Residue replacements in a minibinder against a Shewanella DUF2384 domain-containing protein

Target sequence: MTTSHNKRNQLDIAIDPFLSQNEKDYLVPLLLAWSGGAEAALSWFKSEPLPAYGNLTPQQLCESGKAESFVEYVKGLELGGFA

Starting binder sequence: SERRRLKRKLRRFADRVSAIVYRFVEGGVSAEEAIREADEVIREVRRELSPEDAENLLEVLEMAKEALRERNPYAAGRASLMARMVPYRVKDDQ

The predicted pose of the binder on its target:
Amino acid sequence: MTTSHNKRNQLDIAIDPFLSQNEKDYLVPLLLAWSGGAEAALSWFKSEPLPAYGNLTPQQLCESGKAESFVEYVKGLELGGFA
Amino acid sequence: SERRRLKRKLRRFADRVSAIVYRFVEGGVSAEEAIREADEVIREVRRELSPEDAENLLEVLEMAKEALRERNPYAAGRASLMARMVPYRVKDDQ
């Protein structure tokens, strides 16, 4: 069953220029869950410096052409270390 | 304002969580020592914030402690990232 409602949230819209639908399907739900909501996630995406990436924000990292690196960073944290 | 003050307090606590996790991941402190430091942060959070304001950060701190007990650096990193996100849940002044 398909829904007729637009379910896009603020984070989805902001990240859409940088990621394929498959990447967004993975990434957006995790970031929403971790942040507690789309407004918080968007603010984090735009404002939080990532020390591992030279203090670029997630948005800046994506704009620099490194959105795939951002996705892999999140994947690493989500999957955890299986020793 | 009260919201900006709360946001600054949450950022300060998040900085401490990140520092604890960073030192653990880099091998500068043991898991047991990092857990003791996390417990001190928990105690201060409860002292300085109402239960409502503390709730999200306390949940993340318990996740951080579990990651430390398991000696899992990726789970600890995830908890640190989640702590960094908590201040952004505080909306700007109305």

Every structure and effect reported here was computed rather than measured.

Design 1. With Y74F+R89E+K91P, the complex was predicted to form far less readily than with the starting binder, which remained the running best. Originally, binder Tyr74 lay against target Gly80, while Arg89 hydrogen-bonded to the target's Ser35 backbone and Lys91 formed a salt bridge with its Glu39. The variant had no reliable binding position. Removing two positive charges and adding a negative one near target Glu39 may have contributed, but no replacement was isolated.

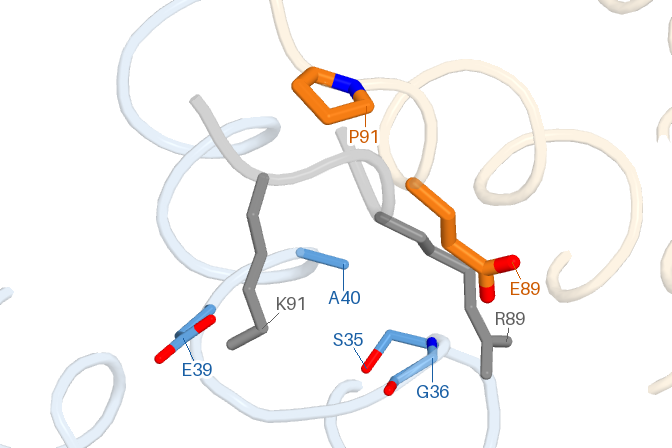
R89E and K91P near target Ser35 and Glu39, with old side chains gray, new ones orange and target residues blue. Throughout, dashed lines are the polar contacts of just the one model drawn; the text goes by what most predictions agree on, which may be fewer bonds.

Design 2. The affinity of N72T+M82H+Y88H was estimated to be far below that of the running best, and no dependable pose emerged. Binder Asn72 had only grazed target Gly81, but Met82 had rested on the target's Trp34, and Tyr88 had covered its Ala40, Ser43, Trp44, Ser47 and Glu48, hydrogen-bonding to the last. The more polar histidines may have suited these surfaces poorly.

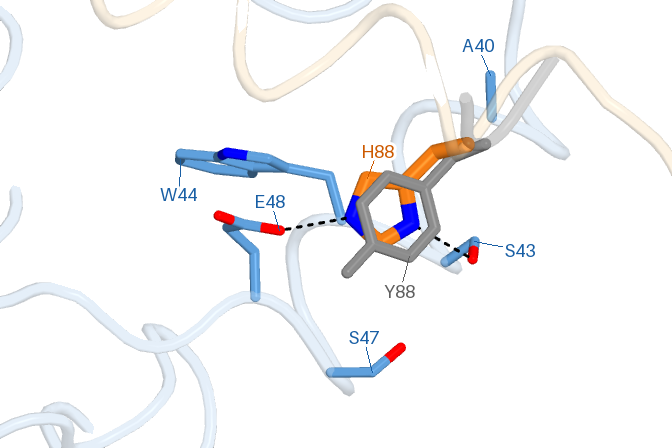
Y88H beside target Ala40, Ser43, Trp44, Ser47 and Glu48.

Design 3. D15R+V29I+E70R was predicted to stabilize the complex and became the running best. None of the original residues had touched the target steadily, and of the new ones only Arg15, on helix 1, reached it, brushing Glu48 and Pro49. Binder Arg84 gained contact with target Pro51, while binder Arg78 lost a hydrogen bond to the target's Glu78 backbone. A more positive binder plausibly suited acidic Glu48, though the credit could not be divided.

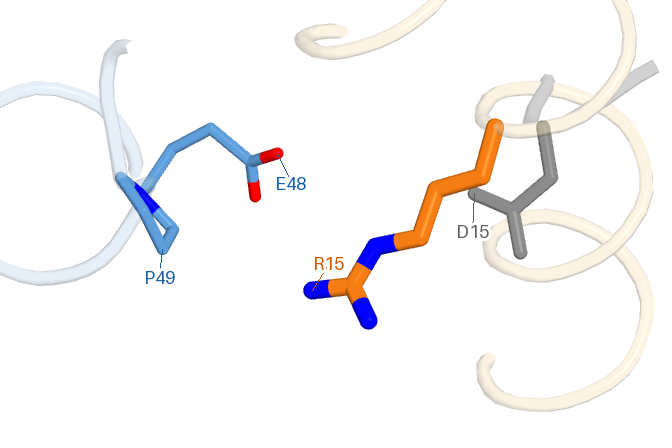
D15R near target Glu48 and Pro49.

Design 4. The Y74M variant, built from the running best, was modelled as much the weaker binder. On helix 4, the tyrosine ring had lain against target Gly80, whereas methionine only skimmed Gly80 and Leu77. Binder Asn72 also lost its hydrogen bond to the Gly80 backbone, and binder Arg84 left target Pro51. Glycine leaves the backbone exposed, and a flat ring probably covered it better than a flexible chain.

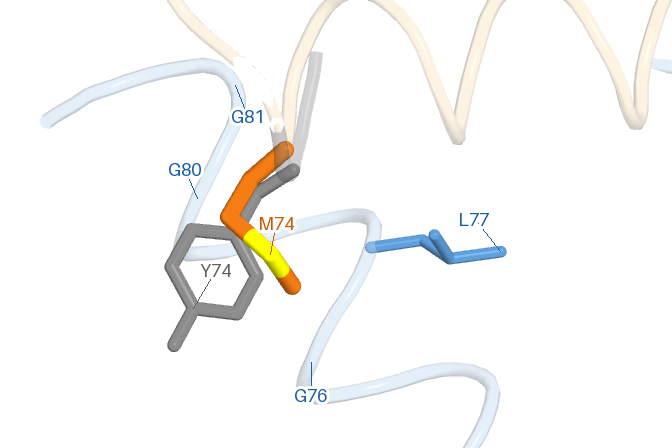
Y74M near target Gly76, Leu77, Gly80 and Gly81.

Design 5. Y74F+M82A+M85Q was expected to lose much of the affinity, and the variant could not be placed reliably. Both methionines, on helix 4, had touched target Trp34, with Met85 also reaching the target's Ser35 and Trp44. Short alanine and polar glutamine probably covered these tryptophans poorly, although the hydroxyl lost from binder Tyr74 could also have mattered.

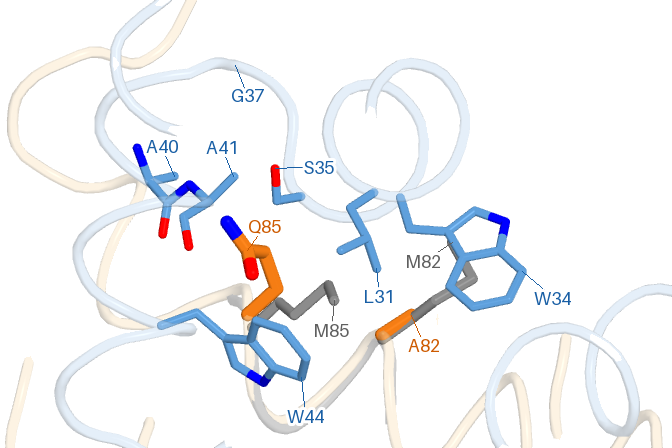
M85Q and M82A near target Trp34, Ser35 and Trp44, with the variant laid onto the earlier design's pose.

Design 6. In Y74V+R84Y+Y88T, the computed association was weaker than in the running best. The binder adopted a different pose. Val74 met target Glu39 and Ala40 instead of Gly80, and Tyr84 lay on target Trp34, giving up arginine's salt bridge with Glu48 and contact with Pro51. Thr88 only brushed the target around Tyr73 and Leu77, away from tyrosine's former site. These contacts therefore said little about fit in the original pose.

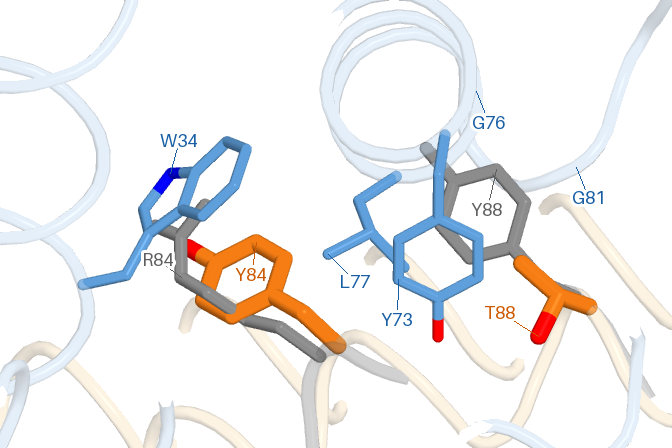
Y88T and R84Y near target Trp34, Tyr73 and Leu77, with the old binder laid onto the new pose.

Design 7. With R78E, the complex was predicted to form far less readily, and no credible pose remained. Arg78, on helix 4, had rested against target Trp34. Arginine can lay its long chain and positive tip over an aromatic ring. Glutamate is shorter and negative, and may also have been repelled by nearby target Glu78.

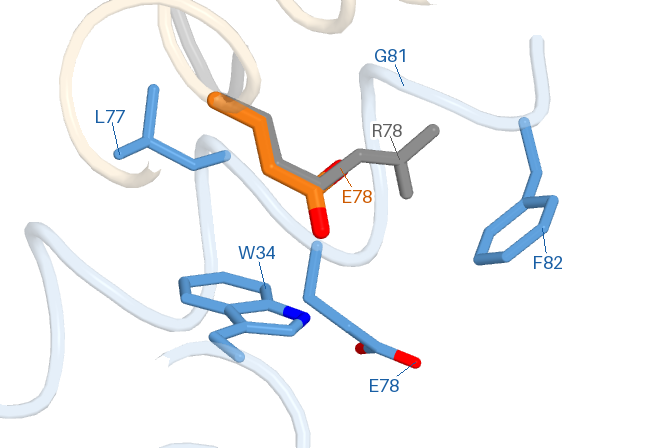
R78E near target Trp34, Leu77 and Glu78, with the variant laid onto the earlier design's pose.

Design 8. The affinity of N72F was estimated to be far lower than that of the running best. From the loop before helix 4, Asn72 had hydrogen-bonded to the backbone of target Gly80 and Gly81. Phenylalanine made no lasting contact. This exposed backbone apparently needed a polar partner, which a hydrocarbon ring could not supply.

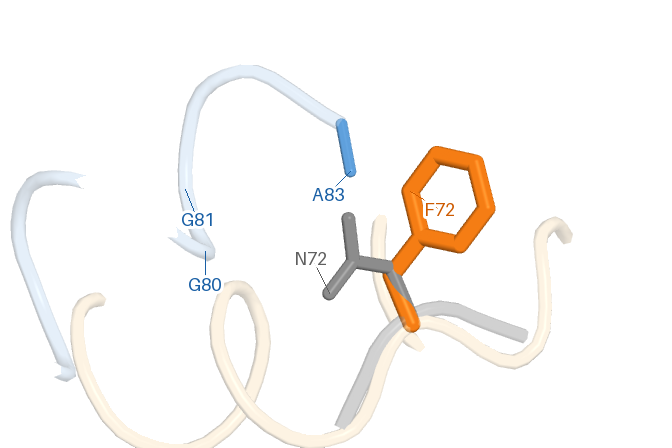
N72F near target Gly80, Gly81 and Ala83.

Design 9. R11H was computed to stabilize the complex and was carried forward as the running best. Arg11, on helix 1, had made no steady contact, while histidine lightly touched target Glu48. A compact polar ring may have suited this edge of the interface, but so faint a contact did not fully explain the gain.

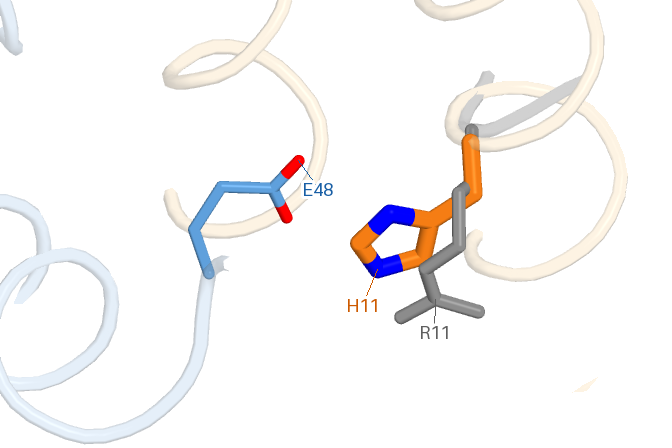
R11H near target Glu48.

Design 10. Built from the running best, R89P was predicted to be a far weaker binder, with no trustworthy pose. Arg89, near the end of helix 4, had hydrogen-bonded to the backbone of target Ser35. Proline cannot donate that bond and may also have distorted the helix beside binder Tyr88.

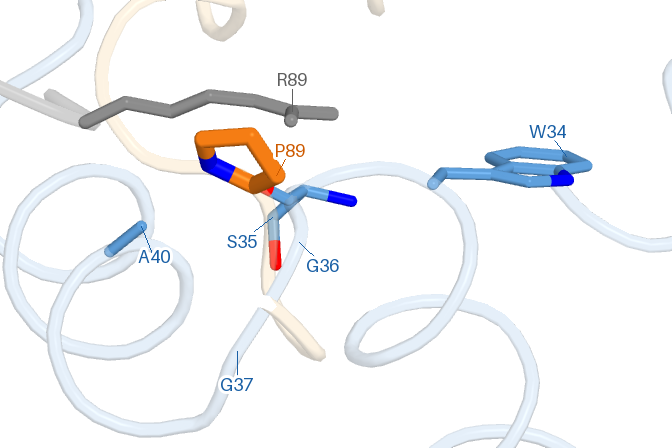
R89P near target Trp34, Ser35 and Gly36, with the variant laid onto the earlier design's pose.

Design 11. Y22Q+L81F+K91G was expected to lose affinity sharply. Phe81 kept leucine's contacts with target Trp34, Trp44 and Leu77 and added Leu31. Gln22 newly met target Phe82, and binder Tyr74 reached target Leu79. However, the pose shifted and Gly91 gave up lysine's salt bridge to target Glu39. Binder Asn72, Arg84 and Met85 also lost their respective holds on target Gly80, Pro51 and Trp34. The bulkier Phe81 may have displaced the helix, but it was not tested alone.

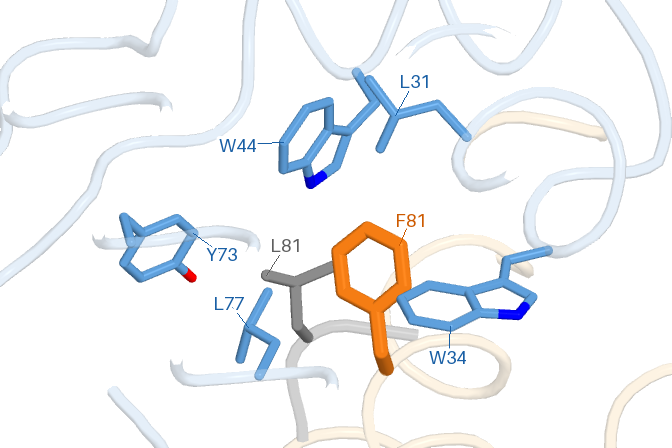
L81F among target Leu31, Trp34, Trp44 and Leu77.

Design 12. In Y88D, the modelled association was far weaker than in the running best, and the binder found no reliable position. Tyr88, on helix 4, had spanned the target from Ala40 across Trp44 to Glu48, its hydrogen-bond partner. Aspartate was probably too short to cover this patch, and it brought a like charge toward Glu48.

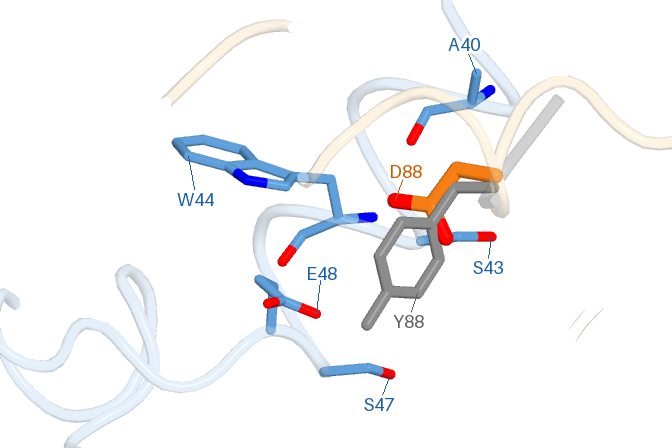
Y88D near target Ala40, Trp44 and Glu48, with the variant laid onto the earlier design's pose.

Design 13. With R15H+Y74W+Y88F, the complex was predicted to form far less readily. His15, like Arg15 in the running best, made no steady contact. Trp74 extended from target Gly80 to Gly76 and Leu77, and binder Arg78 also reached Leu77. Phe88 lay on target Glu39, Ala40 and Ser43, losing Trp44, Ser47 and the hydrogen bond to Glu48. Binder Arg84, Met85 and Arg89 lost their respective links to target Pro51, Trp34 and the Ser35 backbone. Tyr88's hydroxyl may have helped hold the helix in place, though the larger Trp74 could equally have disturbed it.

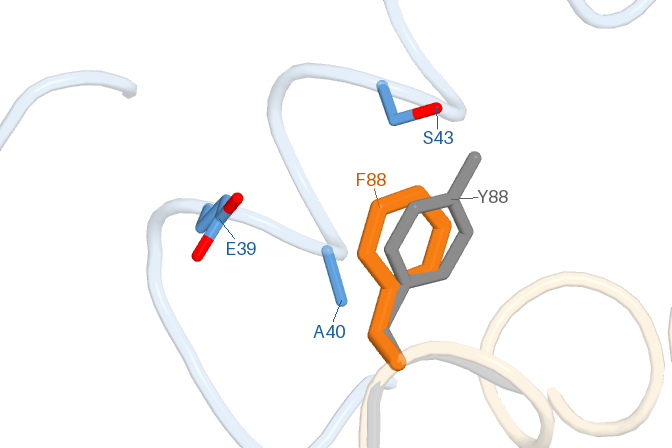
Y88F near target Glu39, Ala40 and Ser43, with the old binder laid onto the new pose.

Design 14. The affinity of R84L was estimated to be far below that of the running best. Leucine, on helix 4, still touched target Glu48 but lost arginine's salt bridge to it and the contact with target Pro51. Binder His11 gained a hydrogen bond and Arg15 a salt bridge to Glu48, without making up the loss. This site appeared to need arginine's reach and charge.

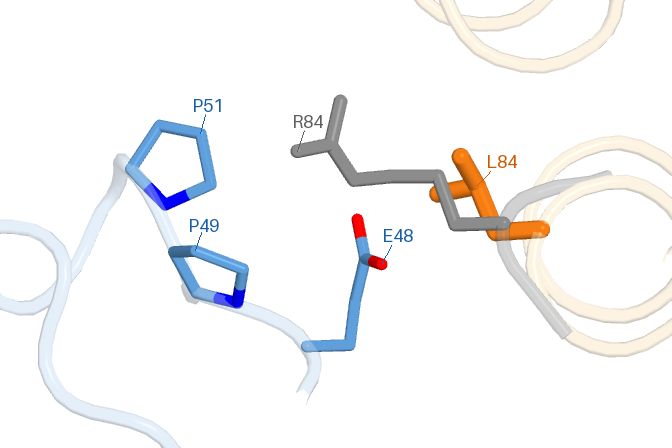
R84L near target Glu48, Pro49 and Pro51.

Design 15. H11V was predicted to destabilize the complex greatly. Histidine's light touch on target Glu48 disappeared with valine, although binder Arg15 gained a salt bridge to that residue. Valine's nonpolar character or lower helix propensity may have mattered, but the contacts did not account for so large a loss.

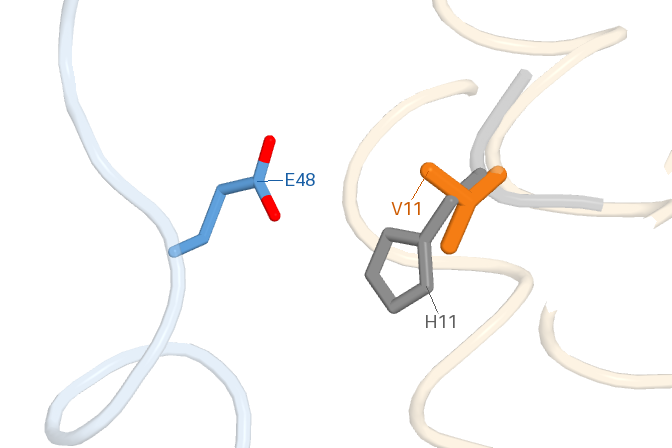
H11V near target Glu48.

Design 16. The R78I variant was modelled as a much weaker binder than the running best. Isoleucine kept the contact with target Trp34 and added Leu77, but binder Asn72 lost its bond to the target's Gly80 backbone and binder Arg84 left target Pro51. Together with R78E, this suggested that the site favored a long, positive side chain, and that hydrophobic contact alone was insufficient.

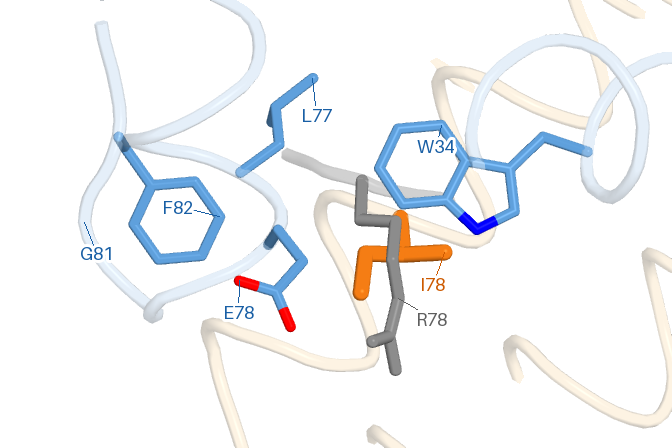
R78I near target Trp34, Leu77 and Glu78.

Design 17. G77E was expected to gain affinity and became the running best. Binder Gly77, on helix 4, had only grazed target Leu77. Glutamate lay against the target's Leu77 and Tyr73 and hydrogen-bonded to the tyrosine, while binder Tyr22 gained contact with target Pro51. The new side chain probably filled empty space, and replacing glycine may also have steadied the helix.

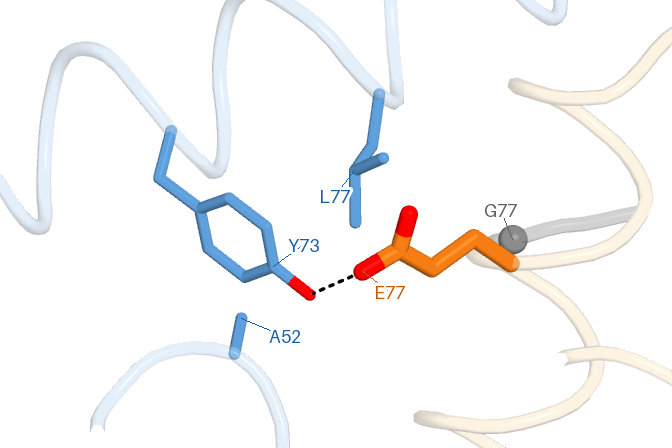
G77E beside target Ala52, Tyr73 and Leu77.

Design 17 was the best overall, carrying R11H+D15R+V29I+E70R+G77E. It had a confidently modelled interface and was predicted to bind far better than the starting binder.

Final binder sequence: SERRRLKRKLHRFARRVSAIVYRFVEGGISAEEAIREADEVIREVRRELSPEDAENLLEVLEMAKEALRRRNPYAAERASLMARMVPYRVKDDQ

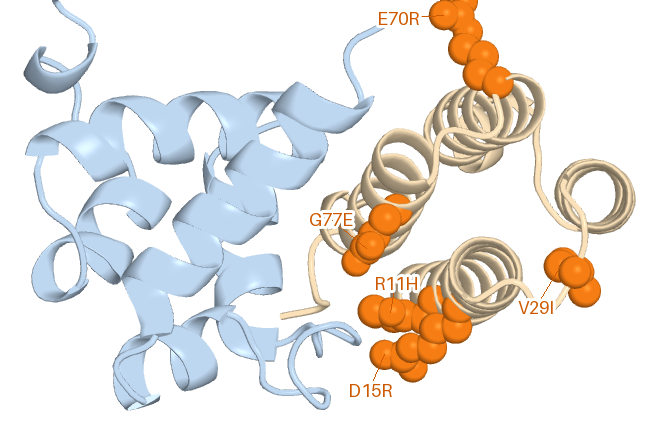
The final complex, with the target pale blue, the binder pale orange and side chains that differ from the start as orange spheres.

The predictions favored an interface carried by binder helix 4. At its center, hydrophobic Leu81, Met82 and Met85 covered target Trp34, with Leu81 and Met85 also reaching Trp44, although none was replaced alone. Around them, the binder did best with a long, positive Arg78 on target Trp34, a flat Tyr74 over target Gly80, and Glu77 accepting a hydrogen bond from target Tyr73.

Target Glu48 favored positive and hydrogen-bonding partners. Binder Arg84 formed a salt bridge with it while reaching the target's Pro49 backbone and Pro51, and Tyr88 hydrogen-bonded to it while covering the Trp44 patch. Helix 1 added an Arg15 salt bridge to Glu48 and a Tyr22 contact with Pro51, and histidine was preferred at position 11 for less clear reasons. At the edges, binder Asn72 and Arg89 supplied hydrogen bonds to the target backbone at Gly80 and Ser35.

The predictions argued against acidic residues at binder positions 78 and 88, proline at 89, methionine at 74, and hydrophobic replacements at 11, 72, 78 and 84. They favored keeping the established contacts and building on positions that had made little or none.